# Fitting a minibinder to an Acidithiobacillus hydrolase

An arginine stands beside an exposed strand on our target, an alpha/beta hydrolase from Acidithiobacillus, offering both a positive charge and a long side chain to lean on. We approach it with a 76-residue minibinder.

The target: MPLSPDIWPEGLLTRPGCQVGAPCIVLLHGLGASMEDLAGVADMVDPESRFRWLFPNAPVRPVRVNGNRPMRAGYDVYGFGGQSAEDAEGLQDMASRLGALLDHEAGSAPSVILGGFSQGGAMSLYTALHAGHAARAVLALSAYLP

The starting binder: SEEEKEKLKELLAVKIYINRDGVLGPIYVEVSVEGEFTITTKDGEELKVEDFPDDIQALIEVAERYAEAKKKKYLN

The predicted pose of the binder on its target:
Amino acid sequence: MPLSPDIWPEGLLTRPGCQVGAPCIVLLHGLGASMEDLAGVADMVDPESRFRWLFPNAPVRPVRVNGNRPMRAGYDVYGFGGQSAEDAEGLQDMASRLGALLDHEAGSAPSVILGGFSQGGAMSLYTALHAGHAARAVLALSAYLP
Amino acid sequence: SEEEKEKLKELLAVKIYINRDGVLGPIYVEVSVEGEFTITTKDGEELKVEDFPDDIQALIEVAERYAEAKKKKYLN
């Protein structure tokens, strides 16, 4: 069954795999980007559609390094220069939501991989380390462990 | 400069962490700015792509294609 928008109300783009039961990649965008910005990545790197792809939107939230102006962010960012984010509550909340999404997708795929660019990569690592064991692997693109 | 080269390596960094029996990593894939490809364990052991399951082999190819495309775009 295809995913309903109700599972991820901020929006979720899907790209079908070439076969029923294809393994799944959930790919998270970086700070201030959107699901549409990453949709083309699958076409570039997986033209054979060996994976089924999902591109969830991060929620719009005020971000301190952006003057508390709203932007799409998996969690709040307090500073620059390689210092870790201190938004533990935001990280934990998003990791819980992503864990639930991974568990849902594991019911229809033999493996579910979580990945992301920059903040999305950090969120992916945090989720896999703290929210559970559903992720087959993590694909980290230009990211650090939070 | 050497500082700019280090920032480029981080920008182009692509890593895969594999979940083995509930433990995530540290088996991962890295691609250098020179295009070198390495697969290592947490003990630094080099591994061959052929030794991984089919889904991980496909994922490694995804990572390689991403790194190559990013390198081309950055260097243009």
């Amino acid at each position: 069954m295809p995913l309903s928008p109700d599972i991820w109300p901020e929006g979720l783009l899907t790209r079908p795999g070439c076969q029923v039961g294809a393994p799944c990649i959930v790919l998270l965008h970086g700070l201030g980007a959107s699901m549409e910005d990453l949709a083309g990545v699958a076409d570039m790197v997986d033209p054979e559609s060996r994976f089924r792809w999902l591109f969830p939107n991060a929620p719009v939230r005020p971000v301190r390094v952006n003057g508390n102006r709203p932007m799409r962010a998996g969690y709040d960012v307090y500073g620059f220069g390689g210092q870790s984010a201190e938004d533990a509550e935001g990280l934990q909340d998003m990791a819980s939501r992503l864990g639930a999404l991974l568990d849902h997708e594991a019911g229809s795929a033999p493996s579910v991989i979580l990945g992301g660019f920059s903040q999305g990569g950090a969120m992916s690592l945090y989720t896999a380390l703290h929210a559970g064991h559903a992720a087959r692997a993590v694909l980290a693109l230009s990211a650090y462990l939070p | 400069s050497e500082e700019e080269k280090e920032k480029l390596k981080e920008l182009l960094a692509v890593k895969i962490y594999i979940n083995r029996d509930g433990v995530l990593g540290p088996i991962y894939v890295e691609v250098s700015v020179e295009g070198e490809f390495t697969i290592t364990t947490k003990d630094g052991e080099e591994l061959k792509v052929e030794d991984f399951p089919d889904d991980i082999q496909a994922l490694i190819e995804v990572a390689e294609r991403y790194a190559e495309a990013k390198k081309k775009k950055y260097l243009n």

Every structure here is computed, and every effect on binding is a computer's judgment of the modelled interface, with nothing measured.

The arginine is the target's Arg136. The binder's first strand pairs with the target's backbone from there to Ala140, while its second helix covers a hydrophobic patch that includes target Val45, Phe51, Ile113 and Leu141. Each trial makes substitutions in the binder and compares the result with the working design, our best so far.

## 1. Positions 47 and 70

Leucine 47 to isoleucine with lysine 70 to leucine yields a binder predicted to grip the target more firmly than the starting one. Neither new side chain makes a steady target contact. Elsewhere, binder Asp55 settles against target Pro23, and binder Glu61 no longer sits near the like charge of target Glu48. These indirect changes may help, though we cannot credit either substitution alone. Both enter the working design.

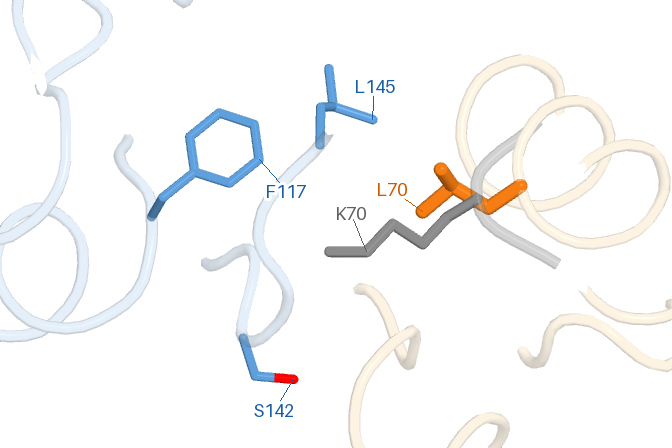
Lysine 70 to leucine near target Phe117, Ser142 and Leu145, with the old side chain gray, the new one orange and the target's residues blue. Here and below, any dashes link polar atoms that lie close in one sampled model; the description keeps to bonds found in a majority of the models.

## 2. Positions 16 and 66

Isoleucine 16 to lysine with tyrosine 66 to serine likely makes a far poorer binder. The tyrosine spans target Val41, Val45, Phe117 and Leu141, whereas serine reaches only Leu141. The lysine loses the isoleucine's light touch on the target strand. The binder shifts and pairs with that strand through different residues, perhaps because it has lost a hydrophobic anchor.

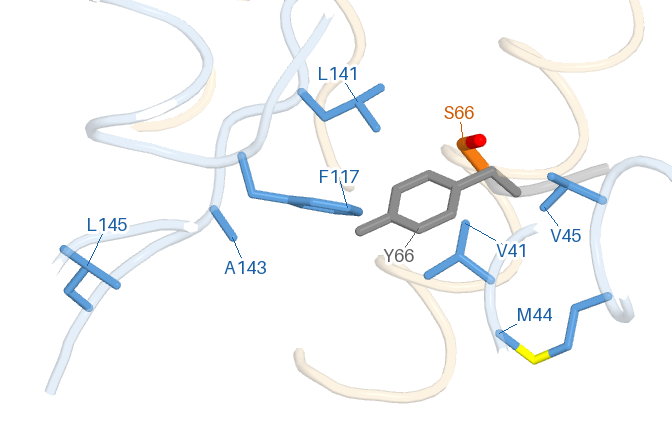
Tyrosine 66 to serine, with target Val41, Val45, Phe117 and Leu141.

## 3. Positions 56 and 65

As far as predicted binding goes, isoleucine 56 to threonine with arginine 65 to leucine is neutral. Threonine only grazes target Arg136, though binder Pro53 now rests against it. Leucine keeps the contact with target Val45, giving up a hydrogen bond to its backbone and a salt bridge to target Glu48. It also removes a positive charge near target Arg50, so gains and losses may cancel. The working design stays.

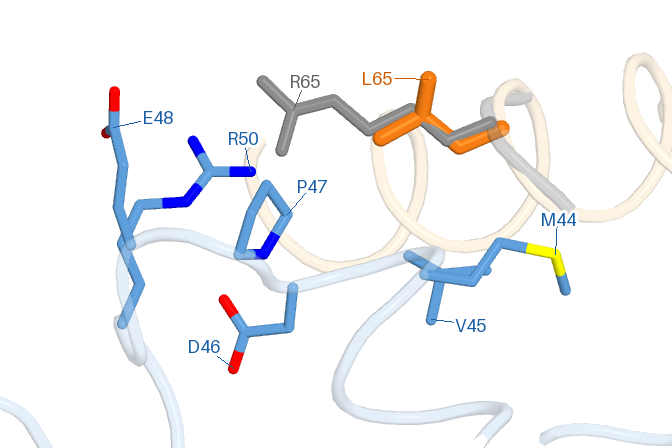
Arginine 65 to leucine, with target Val45, Glu48 and Arg50.

## 4. Positions 59 and 66

The computed outcome for leucine 59 to phenylalanine with tyrosine 66 to tryptophan is a large loss. Yet both rings touch more of the target. Phenylalanine adds target Phe51, Ala137 and Leu139 to the leucine's Ile113, and tryptophan trades target Phe117 for Leu27 and Leu139. The extra bulk may crowd the interface, so more contact need not mean a better fit.

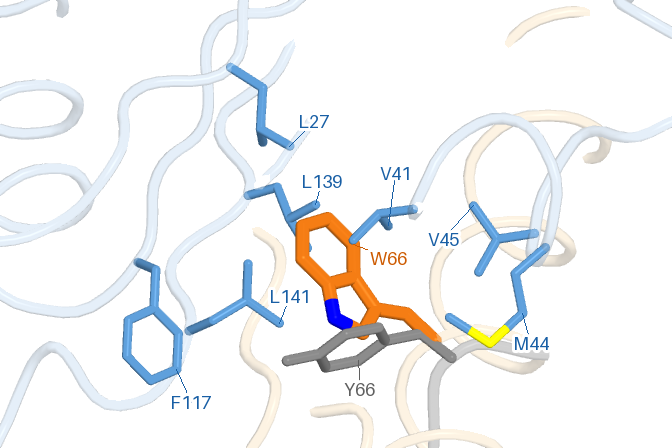
Tyrosine 66 to tryptophan, with target Leu27, Val41, Val45, Phe117 and Leu139.

## 5. Positions 65 and 70

The variant carrying arginine 65 to tryptophan and leucine 70 to tyrosine behaves, in the model, as a compromised binder. Tryptophan lies against target Val45 without the arginine's polar bonds, and tyrosine finds no steady partner. Leucine at 65 gives up the same bonds in trial 3 with no net cost, so their loss alone is an unconvincing explanation.

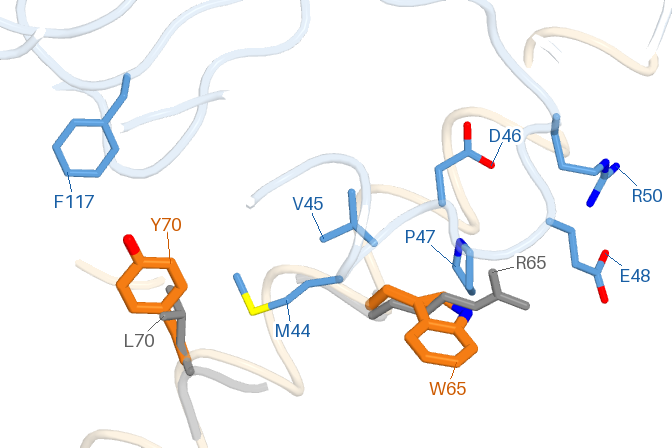
Arginine 65 to tryptophan and leucine 70 to tyrosine, with target Met44, Val45, Glu48 and Phe117.

## 6. Positions 13 and 66

Alanine 13 to proline with tyrosine 66 to leucine gives a binder expected to hold the target less firmly. Leucine keeps target Val45 and Leu141 but falls short of Val41 and Phe117, suggesting that hydrophobicity cannot replace the tyrosine's shape. Proline loses a faint contact with target Ser142 and may share the blame.

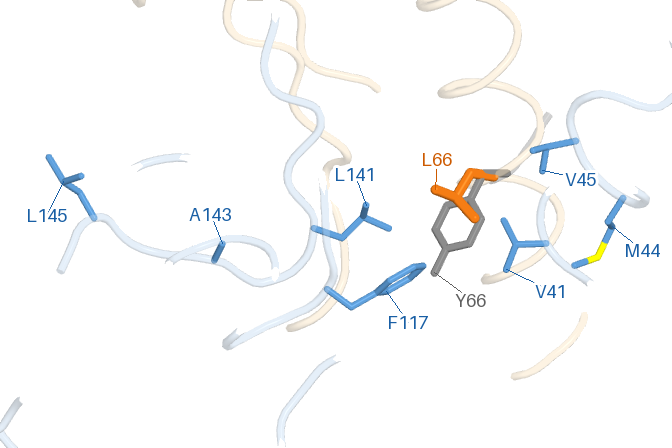
Tyrosine 66 to leucine, with target Val41, Val45, Phe117 and Leu141.

## 7. Position 58

Alanine 58 to valine is likely on par with the working design. Valine keeps target Phe51 and also reaches Arg50, while binder Leu59 gains contact with Phe51. There seems to be room here but little reward for filling it, and alanine stays.

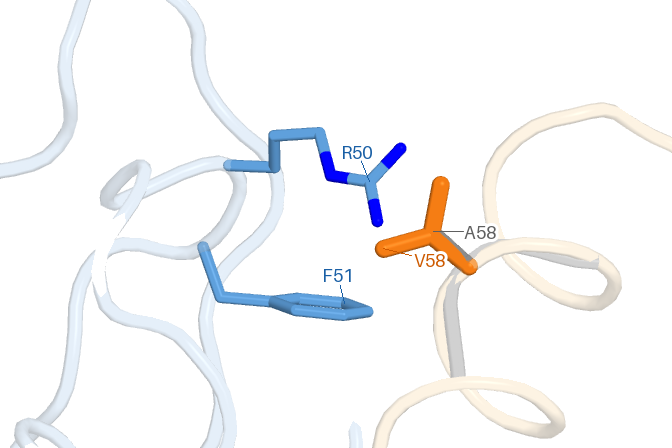
Alanine 58 to valine, with target Arg50 and Phe51.

## 8. Positions 56 and 62

For predicted binding, isoleucine 56 to tyrosine with valine 62 to alanine is strongly detrimental. Tyrosine still lies along target Arg136 and adds a hydrogen bond to it. Alanine keeps target Val45 but loses Phe51. A gap in the hydrophobic patch is a plausible cause, although the pair does not isolate it.

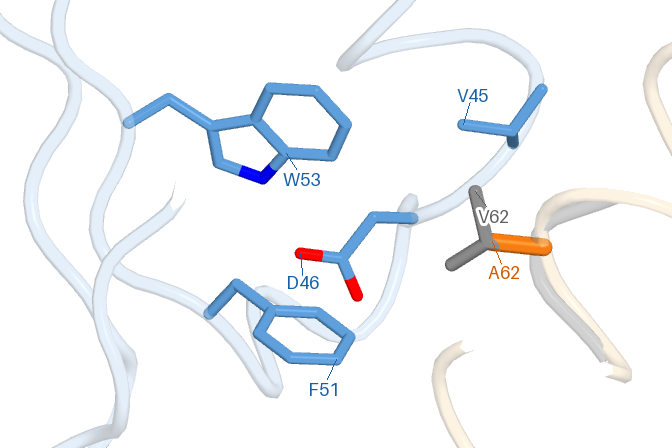
Valine 62 to alanine, with target Val45, Phe51 and Trp53.

## 9. Positions 55 and 66

Aspartate 55 to glutamate with tyrosine 66 to arginine comes out as a large predicted loss. Glutamate preserves the bonds to target Ser111 and Arg136 and extends to Ile25, Phe51 and Ile113. Arginine retains only target Phe117 from the tyrosine's contacts. The binder shifts, plausibly because charged groups are being pushed onto hydrophobic surface.

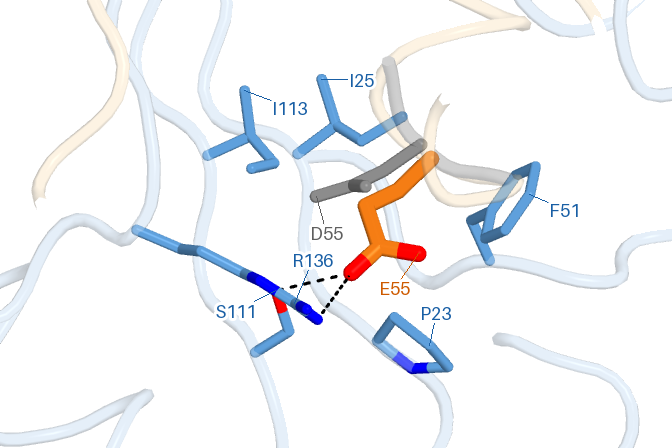
Aspartate 55 to glutamate, with the old binder laid onto the new pose beside target Phe51, Ser111, Ile113 and Arg136.

## 10. Positions 58 and 69

With alanine 58 to valine and alanine 69 to proline, the variant is modelled as a weaker binder. Valine makes the same contacts as in trial 7, where it is neutral, so suspicion falls on proline. It scarcely reaches target Met44, against which the alanine rests, and with no backbone amide hydrogen it probably disturbs the binder's helix.

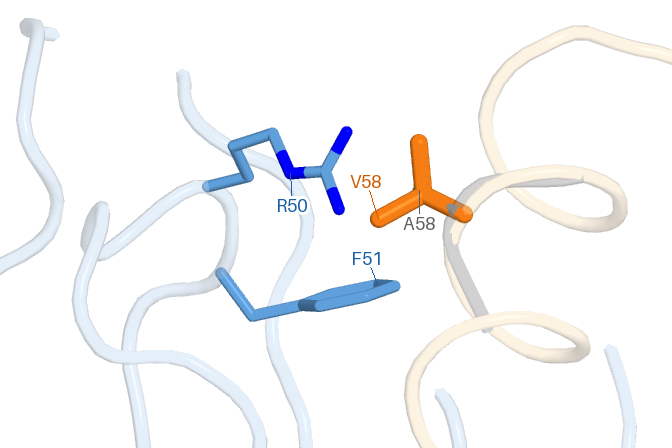
Alanine 58 to valine, with target Arg50 and Phe51.

## 11. Position 61

Glutamate 61 to glutamine yields a binder predicted to grip about as firmly as the working design. The salt bridge to target Arg50 becomes a hydrogen bond, so a neutral polar partner appears sufficient here. We keep the glutamate.

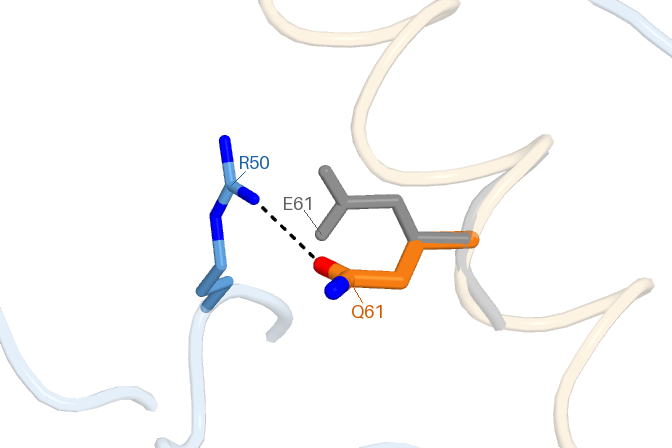
Glutamate 61 to glutamine, with target Arg50.

## 12. Position 18

Isoleucine 18 to threonine likely makes a poorer binder. Both side chains just brush target Arg136 and Ala137, so direct contacts don't explain it. Binder Glu61 returns near target Glu48, and the isoleucine may also help support the binder's own fold.

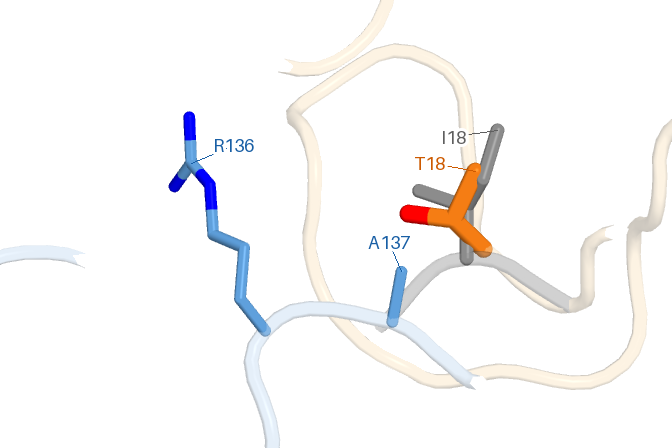
Isoleucine 18 to threonine, with target Arg136 and Ala137.

## 13. Position 53

In terms of computed binding, proline 53 to aspartate is beneficial. Proline hardly meets target Arg136, but aspartate forms a salt bridge with it from the binder's loop. Binder Asp55 switches its own bridge from Arg136 to target Arg50, displacing binder Glu61, and the backbone of binder Asp54 also bonds to Arg50. Binder Arg65 no longer sits near that like charge. The charges seem better matched, and Asp53 joins the working design.

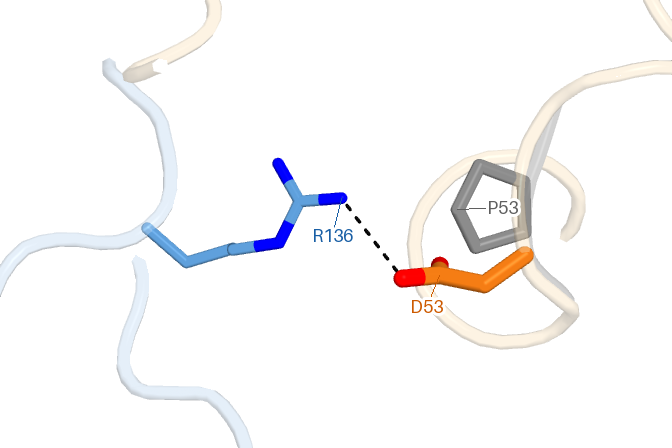
Proline 53 to aspartate, with target Arg136.

## 14. Positions 16 and 59

The predicted result of isoleucine 16 to valine with leucine 59 to lysine is a large loss. No reliable bound arrangement emerges, so there are no new contacts to inspect. Leu59 rests on target Ile113, and burying a charge there looks more disruptive than trimming the isoleucine, but that is an inference.

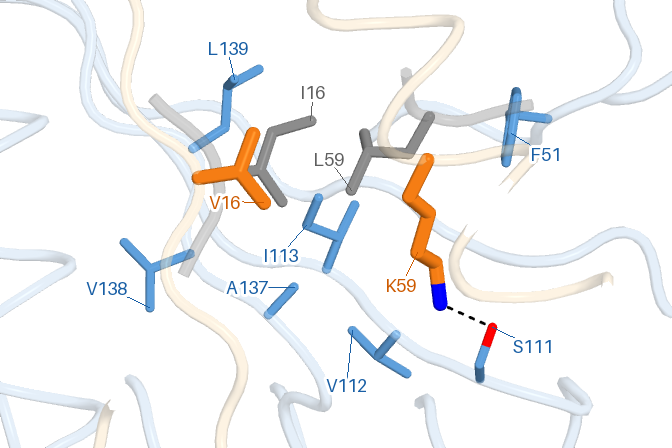
Leucine 59 to lysine and isoleucine 16 to valine, with target Ile113, Ala137, Val138 and Leu139.

## 15. Positions 15 and 59

The variant with lysine 15 to arginine and leucine 59 to phenylalanine is computed to be a badly compromised binder. Arginine keeps the backbone pairing with target Ala140, and adds a hydrogen bond to Ala143's backbone and contact with Tyr144. Phenylalanine again spreads to target Ala137 and Leu139, while binder Tyr66 loses target Phe117 and Ala143. Both trials with Phe59 fare badly, suggesting that the ring is too large, though it is never tested alone.

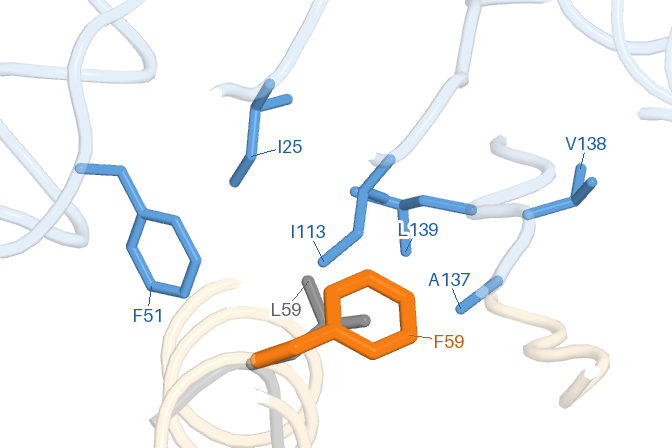
Leucine 59 to phenylalanine, with target Ile113, Ala137 and Leu139.

## 16. Positions 19 and 24

Asparagine 19 to lysine with leucine 24 to isoleucine produces a binder predicted to grip more firmly. Lysine preserves the asparagine's contacts with target Ala135 and Arg136 and adds a hydrogen bond to the backbone of target His133, where an exposed carbonyl would suit its amino group. Isoleucine keeps target Val138 and exchanges Leu129 for Ala128 and Ala137, while binder Tyr17 now also leans on Val138. Either substitution could be responsible, and both are carried forward.

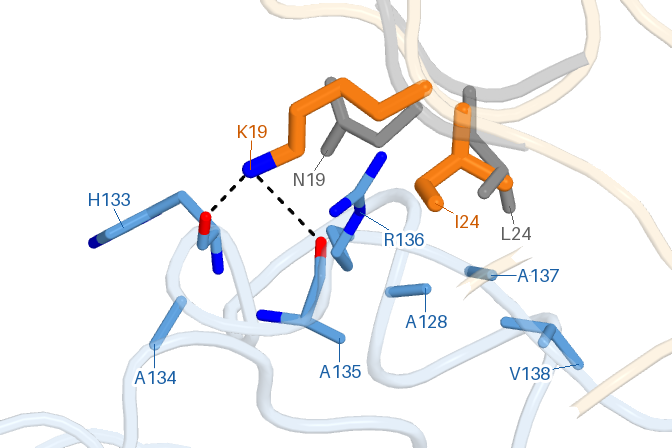
Leucine 24 to isoleucine and asparagine 19 to lysine, with target Ala128, His133, Ala135, Arg136 and Val138.

## 17. Positions 62 and 70

Valine 62 to phenylalanine with leucine 70 to tyrosine is likely a step down in binding. Phenylalanine adds target Ile25 and Asp46 to the valine's contacts, but binder Tyr66 loses target Val45 and binder Arg65 loses its salt bridge, hinting at crowding. Meanwhile, Leu70 by now rests on target Ala143 and Leu145, and tyrosine abandons both for Met44.

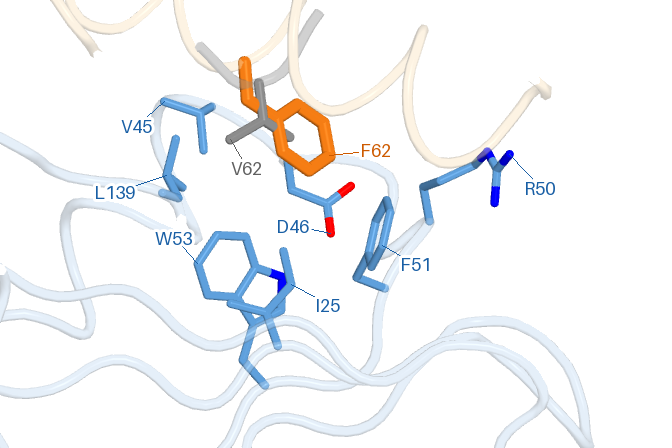
Valine 62 to phenylalanine, with target Ile25, Val45, Asp46, Phe51 and Trp53.

## What this target wants

The best design comes from trial 16 and carries Lys19, Ile24, Ile47, Asp53 and Leu70. It is predicted to bind far better than the start, with a confidently modelled interface.

Its sequence: SEEEKEKLKELLAVKIYIKRDGVIGPIYVEVSVEGEFTITTKDGEEIKVEDFDDDIQALIEVAERYAEALKKKYLN

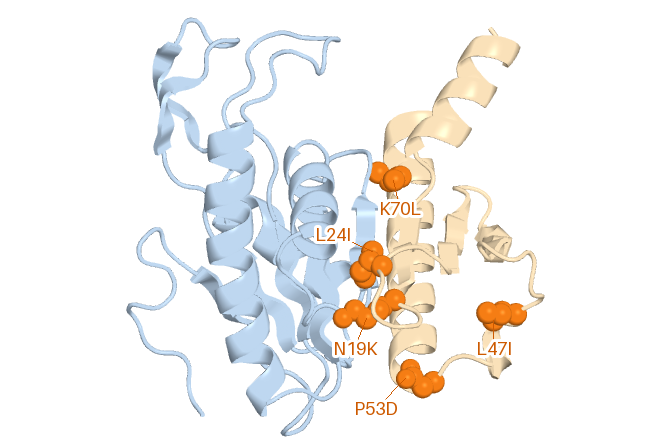
The final complex, with the target pale blue, the binder pale orange and the side chains that differ from the start as orange spheres.

The predictions favor a binder strand that pairs through positions 15, 17 and 19 with target Ala140, Val138 and Arg136. Around it, they keep binder Ile18 and favor Lys19 together with Ile24.

On the helix, they favor hydrophobic side chains of the right size: binder Leu59 on target Ile113, Val62 on target Val45, Phe51 and Trp53, and Tyr66 across target Val41, Val45, Leu141 and Leu145. Every variant that replaces one of these scores lower, although each carries a second substitution. At the polar rim, they favor binder Asp53 facing target Arg136 and Asp55 facing target Arg50. Binder positions 58 and 61 tolerate modest changes.

The predictions argue against charges in the hydrophobic patch, larger rings at binder positions 59, 62 and 66, smaller side chains at 62 and 66, tyrosine at 70, and proline at 69 within the helix.